Designing a minibinder for a DUF1835 domain-containing protein

An aspartate at the start of a helix offers a binder both its backbone and its charge on this target, a DUF1835 domain-containing protein from Cytophagales. Around it lie many other acidic side chains and some hydrophobic patches. Every structure here is computed, and every change in binding is predicted rather than measured.

Target sequence: MTIHVLTGDALLSNFPEGKLEGNIAISRECLIEGPVDAGNLKDFWDQREAYLSATYPESEINYQDDVVFEFEKLNDLKQGDEINLWFEHDLFCQVNLWFTLSLLNGKGVTVYRVYPVIDDPDELWDGFGPMSPEELLKCYQQKILLSPEDIQLGKELWQAYTSANNTALEKLSATPSKAFPYLEEVCKAQIERPARPEKALKEIIKSGNPSFEEVFIEFCEREGIYGFGDAQVQKIYDQLMK

Starting binder, 63 residues: MKKRIYILRVYVKPFSFGSYLYFEFTFIDKEDFLALLKLLRSFFKKFPGTFFRFRFYLRPYER

The predicted pose of the binder on its target:
Amino acid sequence: MTIHVLTGDALLSNFPEGKLEGNIAISRECLIEGPVDAGNLKDFWDQREAYLSATYPESEINYQDDVVFEFEKLNDLKQGDEINLWFEHDLFCQVNLWFTLSLLNGKGVTVYRVYPVIDDPDELWDGFGPMSPEELLKCYQQKILLSPEDIQLGKELWQAYTSANNTALEKLSATPSKAFPYLEEVCKAQIERPARPEKALKEIIKSGNPSFEEVFIEFCEREGIYGFGDAQVQKIYDQLMK
Amino acid sequence: MKKRIYILRVYVKPFSFGSYLYFEFTFIDKEDFLALLKLLRSFFKKFPGTFFRFRFYLRPYER
Repeated sequence: MTIHVLTGDALLSNFPEGKLEGNIAISRECLIEGPVDAGNLKDFWDQREAYLSATYPESEINYQDDVVFEFEKLNDLKQGDEINLWFEHDLFCQVNLWFTLSLLNGKGVTVYRVYPVIDDPDELWDGFGPMSPEELLKCYQQKILLSPEDIQLGKELWQAYTSANNTALEKLSATPSKAFPYLEEVCKAQIERPARPEKALKEIIKSGNPSFEEVFIEFCEREGIYGFGDAQVQKIYDQLMK
Repeated sequence: MKKRIYILRVYVKPFSFGSYLYFEFTFIDKEDFLALLKLLRSFFKKFPGTFFRFRFYLRPYER
């Protein structure tokens, strides 16, 4: 059995249909924000559902059907099965990748990472978003087989993240791995929270009297490494403007 | 100054039933991009959706 785990529904719309076989699971989480420190998976899902319901009360998602069900497709994987992890380089996607790897550790499946192959460093944090189906196929053809050590690294990164252990995160970030090509940079970005994104937003706001939308665009140009959408930037902006 | 293409990707579930929807908008003009971003944020503020994620991308303009 082959599963493709996609970062968000947007990638599905450009997915190379008819050229890649396998079942689809969609990573519909934003683990870069909110509590992630529950001691077991059942309590973790309850913790996340409660957080997202309180933070995004206008969202009428069914957390079980829209999030948990998608991740539970991984429960069907057995030794000898294949999983392809389509995750971008930014911290938002990396946190979701670390979580996903923590679910796979010890299952004995063949794990590939498919990541954006980007030549222009100015576009590094854009991810799969601007890619055509042909460009996505090229990324797939260059997928990286994860060693058992790579899968364990993902699990350890997840544990360091959930425990807020920046010393462990910094140490792990120095591990050489083709599966994690920008690991030092994204871990540094995480360690530098909240000061780094707050400083960037303060500088942008001081440069005039910009609308939030102007602030959001400029933040994404300066700090694309976070992979923040408008919801994440808005929360920091509101805290600064209170 | 090098011209750039602004790409707005919108990822929402606009109804409590049915599937998540994906939209993409492409602009050359930054002011048009900002105007649409303001409109969509206002419009989706009152409707169901997932996490209201707007992603912004820049690409070099090519001829």

That aspartate is the target's D230. The binder's third strand forms backbone hydrogen bonds with it through F54, and R41 on the binder's helix makes a salt bridge to it. Each round mutates the best design so far and is compared with it.

1. What does R53Q/R55E/F56N do in the binder's third strand? It underperforms in silico and is dropped. Originally R53 grazes the target's D230, R55 forms salt bridges with its E88 and D90, and F56 rests on its I217 and C220. The variant cannot be placed reliably. An acid facing acids and the loss of a hydrophobic ring are both plausible causes.

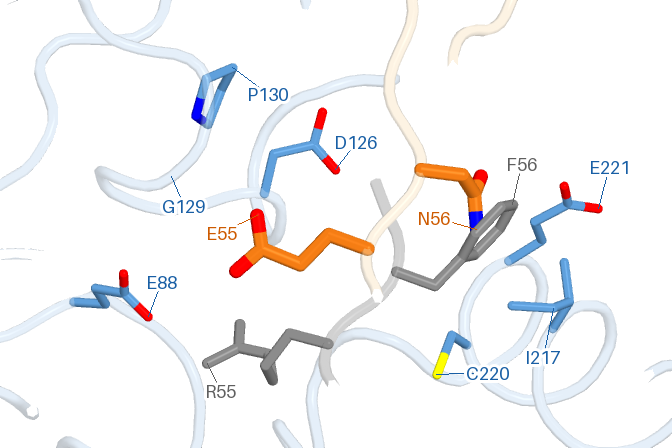
R55E and F56N near the target's E88, I217 and C220, with old side chains gray, new ones orange and target residues blue. The close-ups each come from a single predicted structure, whose polar contacts are dashed; the text follows the consensus of the predictions, so the two can differ.

2. How does L37F fare in the helix? The prediction is level, so leucine stays. The ring keeps the leucine's contact with the target's E213 and trades I217 for F216. The pose shifts, and the binder's R41 loses its salt bridge to D230 while contacts form elsewhere, perhaps evening things out.

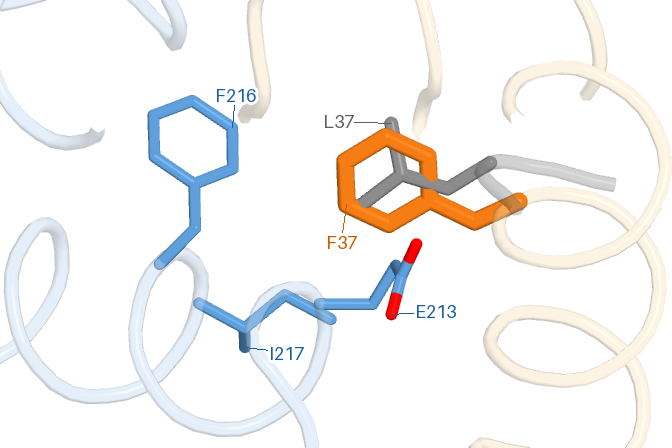
L37F with the target's E213, F216 and I217.

3. What about S16D, in a binder loop? It makes no appreciable predicted difference and is not kept. Serine only brushes the target's E60, and aspartate finds no lasting partner, so there seems little at stake in this exchange.

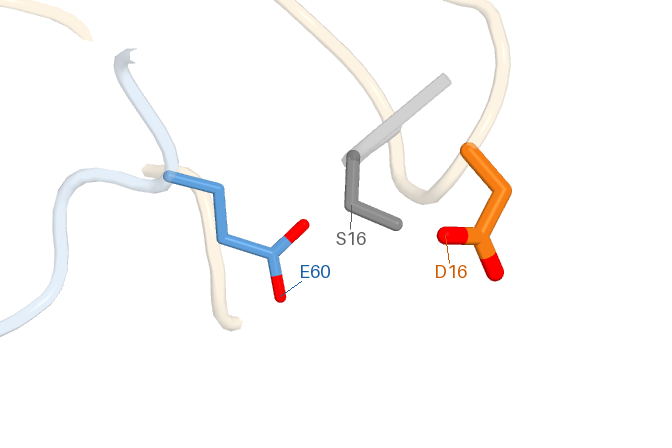
S16D with the target's E60.

4. What comes of K38R, in the helix? The result is a tie in silico, and lysine remains. Lysine lies against the target's E213, while arginine adds a salt bridge to it and a hydrogen bond to S211. Polar bonds may earn little here because they must compete with water.

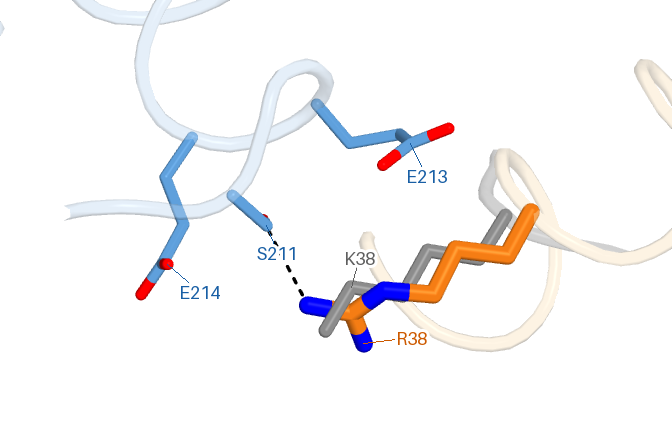
K38R with the target's S211, E213 and E214.

5. How does L34V/G49P/F51S/R55T compare, spanning the helix, a loop and the third strand? It draws even in the prediction and is set aside. V34 keeps only the target's E214 from the leucine's contacts, and P49 loses the glycine's faint ones. S51 gives up packing on the target's C30, L52 and I61, and T55 gives up the salt bridges to E88 and D90. New backbone hydrogen bonding between the binder's T50 and the target's E60 may compensate.

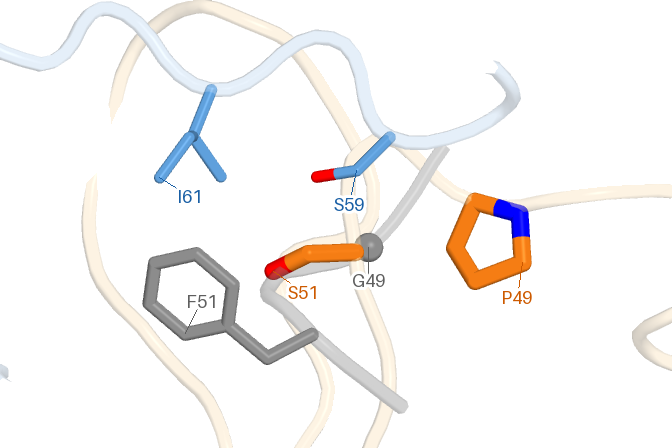
F51S and G49P near the target's S59 and I61, with the old binder laid onto the new pose.

6. What follows from R9L/K13R/Y57D, in the first strand, the next loop and the third strand? The variant is expected to be a weaker binder and is discarded. R9 had hydrogen-bonded to the backbone of the target's G129, K13 had paired with its D66, and Y57 had covered its D126, G129 and P130. No dependable pose emerges. Removing the arginine's bond or placing an acid near D126 could be responsible.

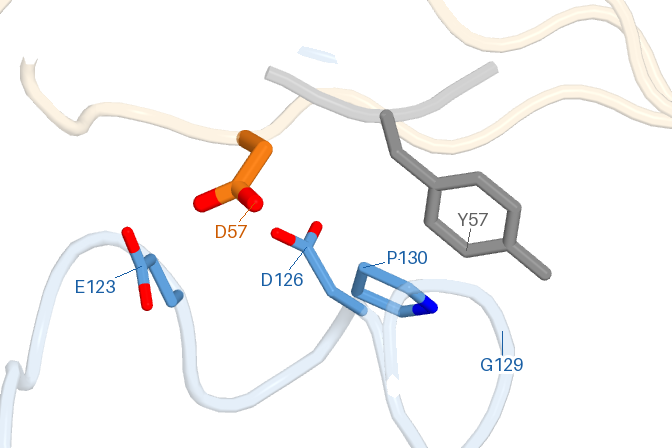
Y57D near the target's D126, G129 and P130, with the variant laid onto the earlier design's pose.

7. And R4W/S16Y/L37I, in the first strand, a loop and the helix? This set comes out behind in the prediction and goes no further. Beforehand, R4 pairs with the target's E221, S16 skims its E60, and L37 sits on its E213 and I217. The new pose is too uncertain for contacts to explain the result.

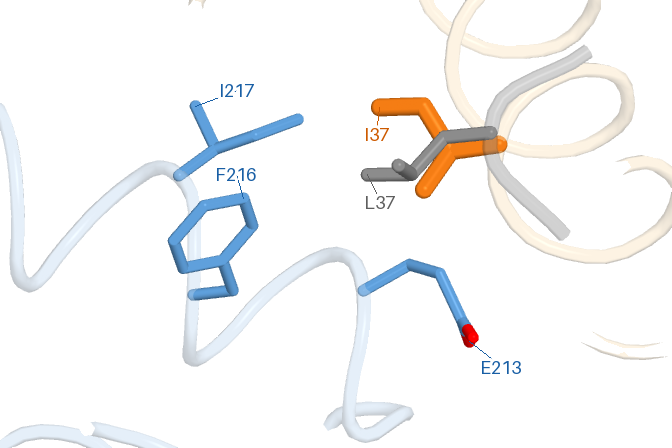
L37I with the target's E213, F216 and I217.

8. Where does Y20H/R41V/F54E lead, in a loop, the helix and the third strand? It brings a predicted loss, leaving the starting design in place. Y20 had packed against the target's D9, R28 and D66, while R41 and F54 both held its D230. The variant's placement is uncertain, but valine cannot reproduce the arginine's salt bridges, and a glutamate near D230 may be repelled.

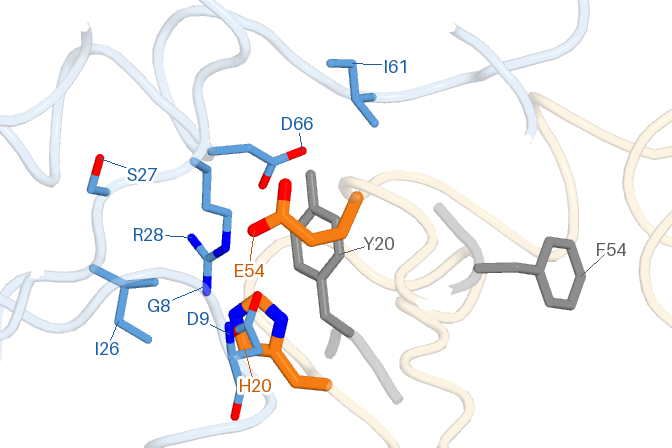
F54E and Y20H with target residues including D9, R28 and D66, the variant laid onto the earlier design's pose.

9. What happens with L37M/R53Y/R55L/L58K, in the helix and third strand? It outperforms the starting design in silico by a wide margin and becomes the best design so far. Where arginine scarcely reached the target, Y53 packs on G229, A231 and Q232 and hydrogen-bonds to Q232 and the G229 backbone. K58 retains the leucine's contact with the target's E221, adding a salt bridge to D126 and a hydrogen bond to the D122 backbone. M37 trades the target's I217 for F216, and L55 abandons the arginine's salt bridges. Y53 and K58 look like the main contributors, though the pose shifts and neither is tested alone.

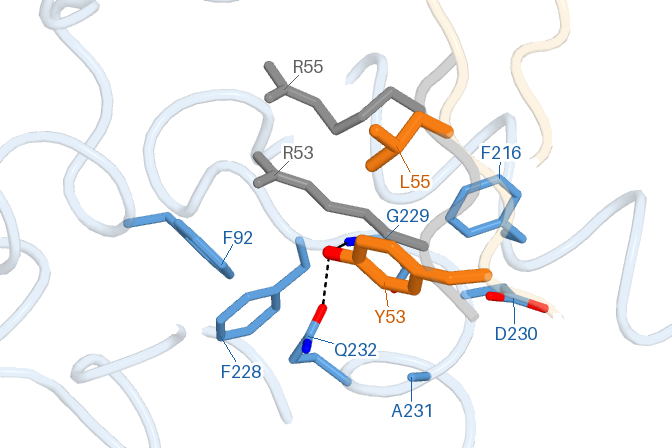
R53Y and R55L with the target's F216, F228, G229, A231 and Q232.

10. How does the binder respond to K13Q/P14A/S16A, all in one loop? It falls far behind in the prediction, and the mutations are dropped. K13, by now paired with the target's E60, loses that salt bridge as glutamine. The alanines shed most of the light contacts that proline and serine made around the target's S59 to I61. Losing a charge and a rigid proline may loosen the loop.

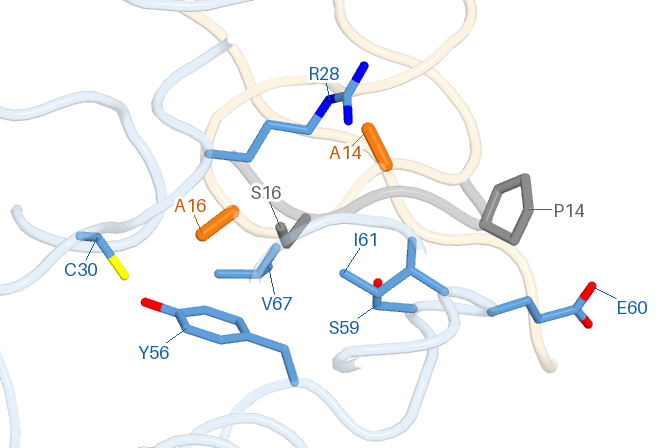
S16A and P14A near the target's S59, E60 and I61.

11. What is the effect of K2R/R41K/G49D/L55I, across the N-terminus, helix, a loop and third strand? It is expected to be a much weaker binder and is not adopted. K41 still pairs with the target's D230 but lacks the arginine's salt bridge to E213 and hydrogen bond to Q234. R2 keeps the target's D120 but loses D122. D49 puts an acid near its E58 and E60, and I55, like the leucine, makes only faint contact. The lost polar bonds and added negative charge may share the blame.

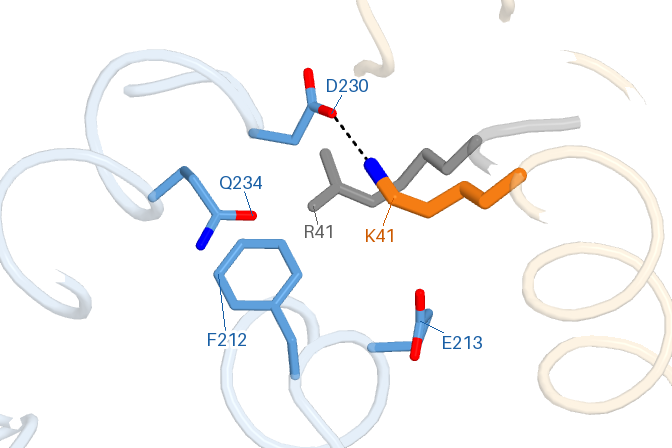
R41K with the target's F212, E213, D230 and Q234.

12. What does F56Y do in the third strand? It gives a predicted gain and is carried forward. The ring still lies on the target's F216, I217, C220 and E221, and the new hydroxyl hydrogen-bonds to E221. Tyrosine probably suits this hydrophobic patch with an acidic rim because it satisfies both parts.

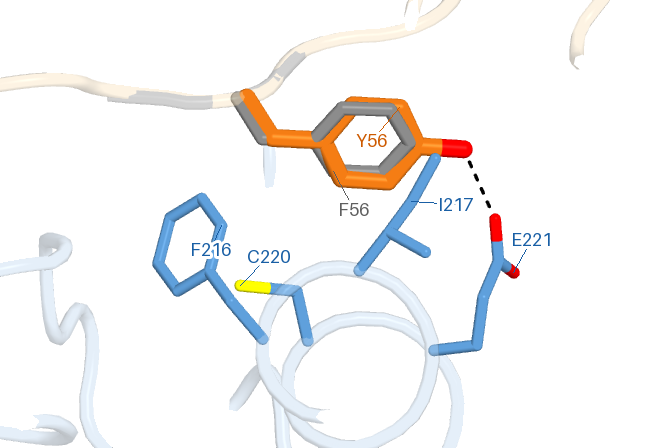
F56Y with the target's F216, I217, C220 and E221.

13. How does R4K/Y22V/L34V fare, in the first two strands and the helix? It comes out ahead in the prediction and is kept. R4 had come to sit only loosely by the target's E221, whereas K4 forms salt bridges with its D120 and E123. V22 surrenders the tyrosine's contacts with the target's A10 and S13, and V34 keeps E214 but loses E213. The new salt bridges may outweigh these losses, although no mutation is isolated.

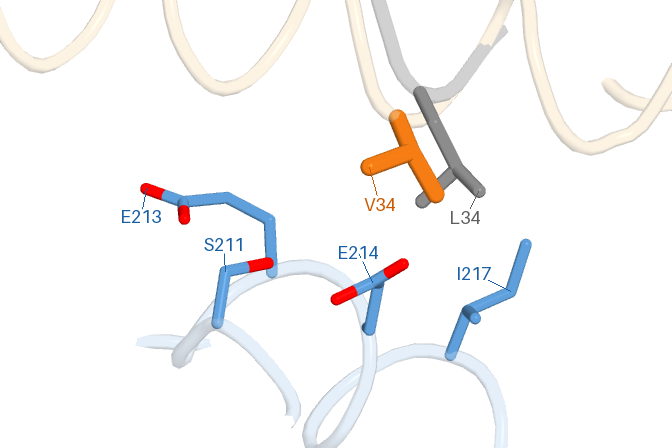
L34V with the target's E213, E214 and I217.

14. What about K4Y/Y20F/Y57S, in the first strand, a loop and the third strand? The variant is expected to be a stronger binder and becomes the best design so far. Y4 replaces the lysine's salt bridges with packing and a hydrogen bond on the target's E123, which the binder's K2 now pairs with. F20 stays on the target's R28 and packs against D66 instead of hydrogen-bonding to it. S57 gives up the ring's packing on D126 and G129. The contacts do not clearly account for the gain.

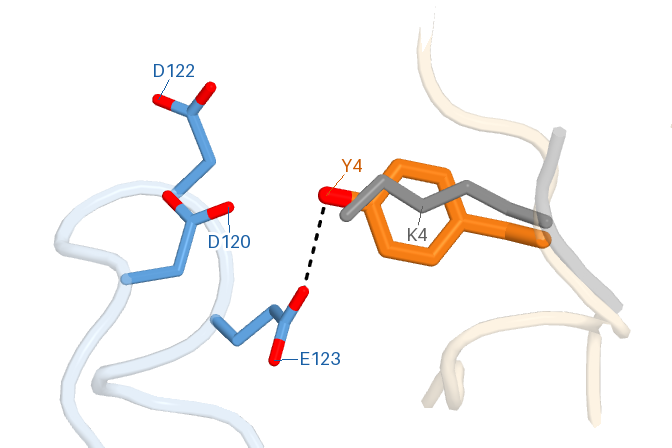
K4Y with the target's D120, D122 and E123.

15. What comes of I7V, in the first strand? Predicted binding is essentially unchanged, so isoleucine stays. The shorter valine loses steady contact with the target's P130, which suggests that this contact contributes little.

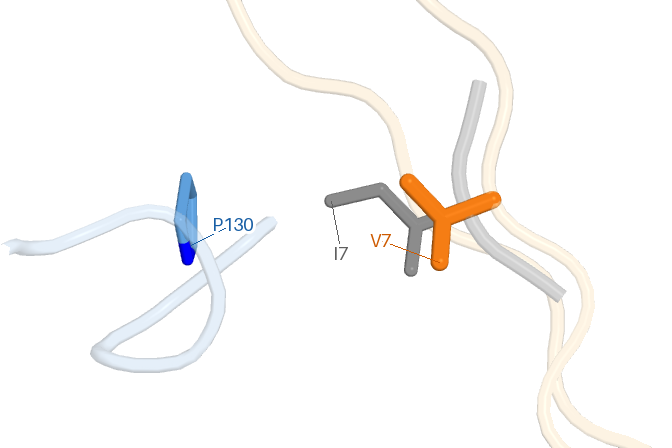
I7V with the target's P130.

16. And T50K, in the loop before the third strand? It is a draw in silico, and threonine is retained. Both side chains merely graze the target's E58, so the added charge apparently finds no firm partner.

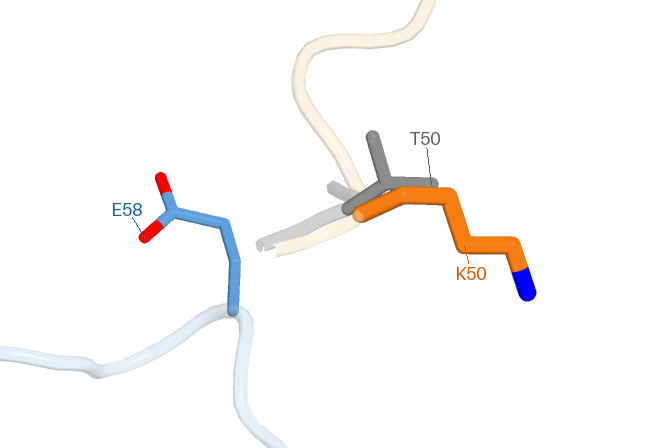
T50K with the target's E58.

The best design overall is the one from round 14, which also carries the mutations of rounds 9, 12 and 13, with position 4 ending as tyrosine. It has a confidently modelled interface and is predicted to bind far more strongly than the starting design.

Final binder: MKKYIYILRVYVKPFSFGSFLVFEFTFIDKEDFVALMKLLRSFFKKFPGTFFYFLYSKRPYER

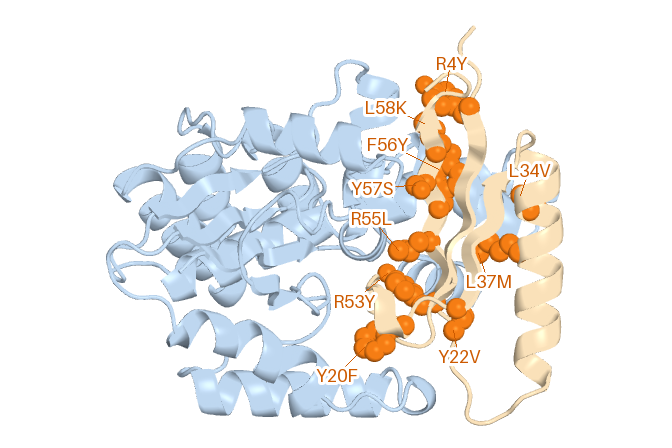
The whole final complex, with the target pale blue, the binder pale orange and side chains that differ from the start as orange spheres.

What does this target want from a binder? The predictions favor a third strand that holds the target's D230 through the backbone of F54, flanked by tyrosines that both pack and hydrogen-bond. The binder's Y56, on the patch from F216 to E221, has the most direct support, while Y53, by G229 and Q232, arrived with other mutations. In the helix, the favored design has arginine at 41 to reach the target's E213, D230 and Q234, and a hydrophobic side chain at 37.

Elsewhere it sets the binder's K2, K13 and K58 against target acids, Y4 against E123, and R9 against the G129 backbone. The binder's P14 and the rings of F15, F17 and F20 cover the target's surface around R28 and I61, though F15 and F17 are never varied.

The predictions discourage adding acids at binder positions 54, 55 and 57, replacing R41, or stripping the loop of K13 and P14, although each warning comes from combined mutations. Extra charge at the margins, as in K38R or T50K, brings no predicted benefit.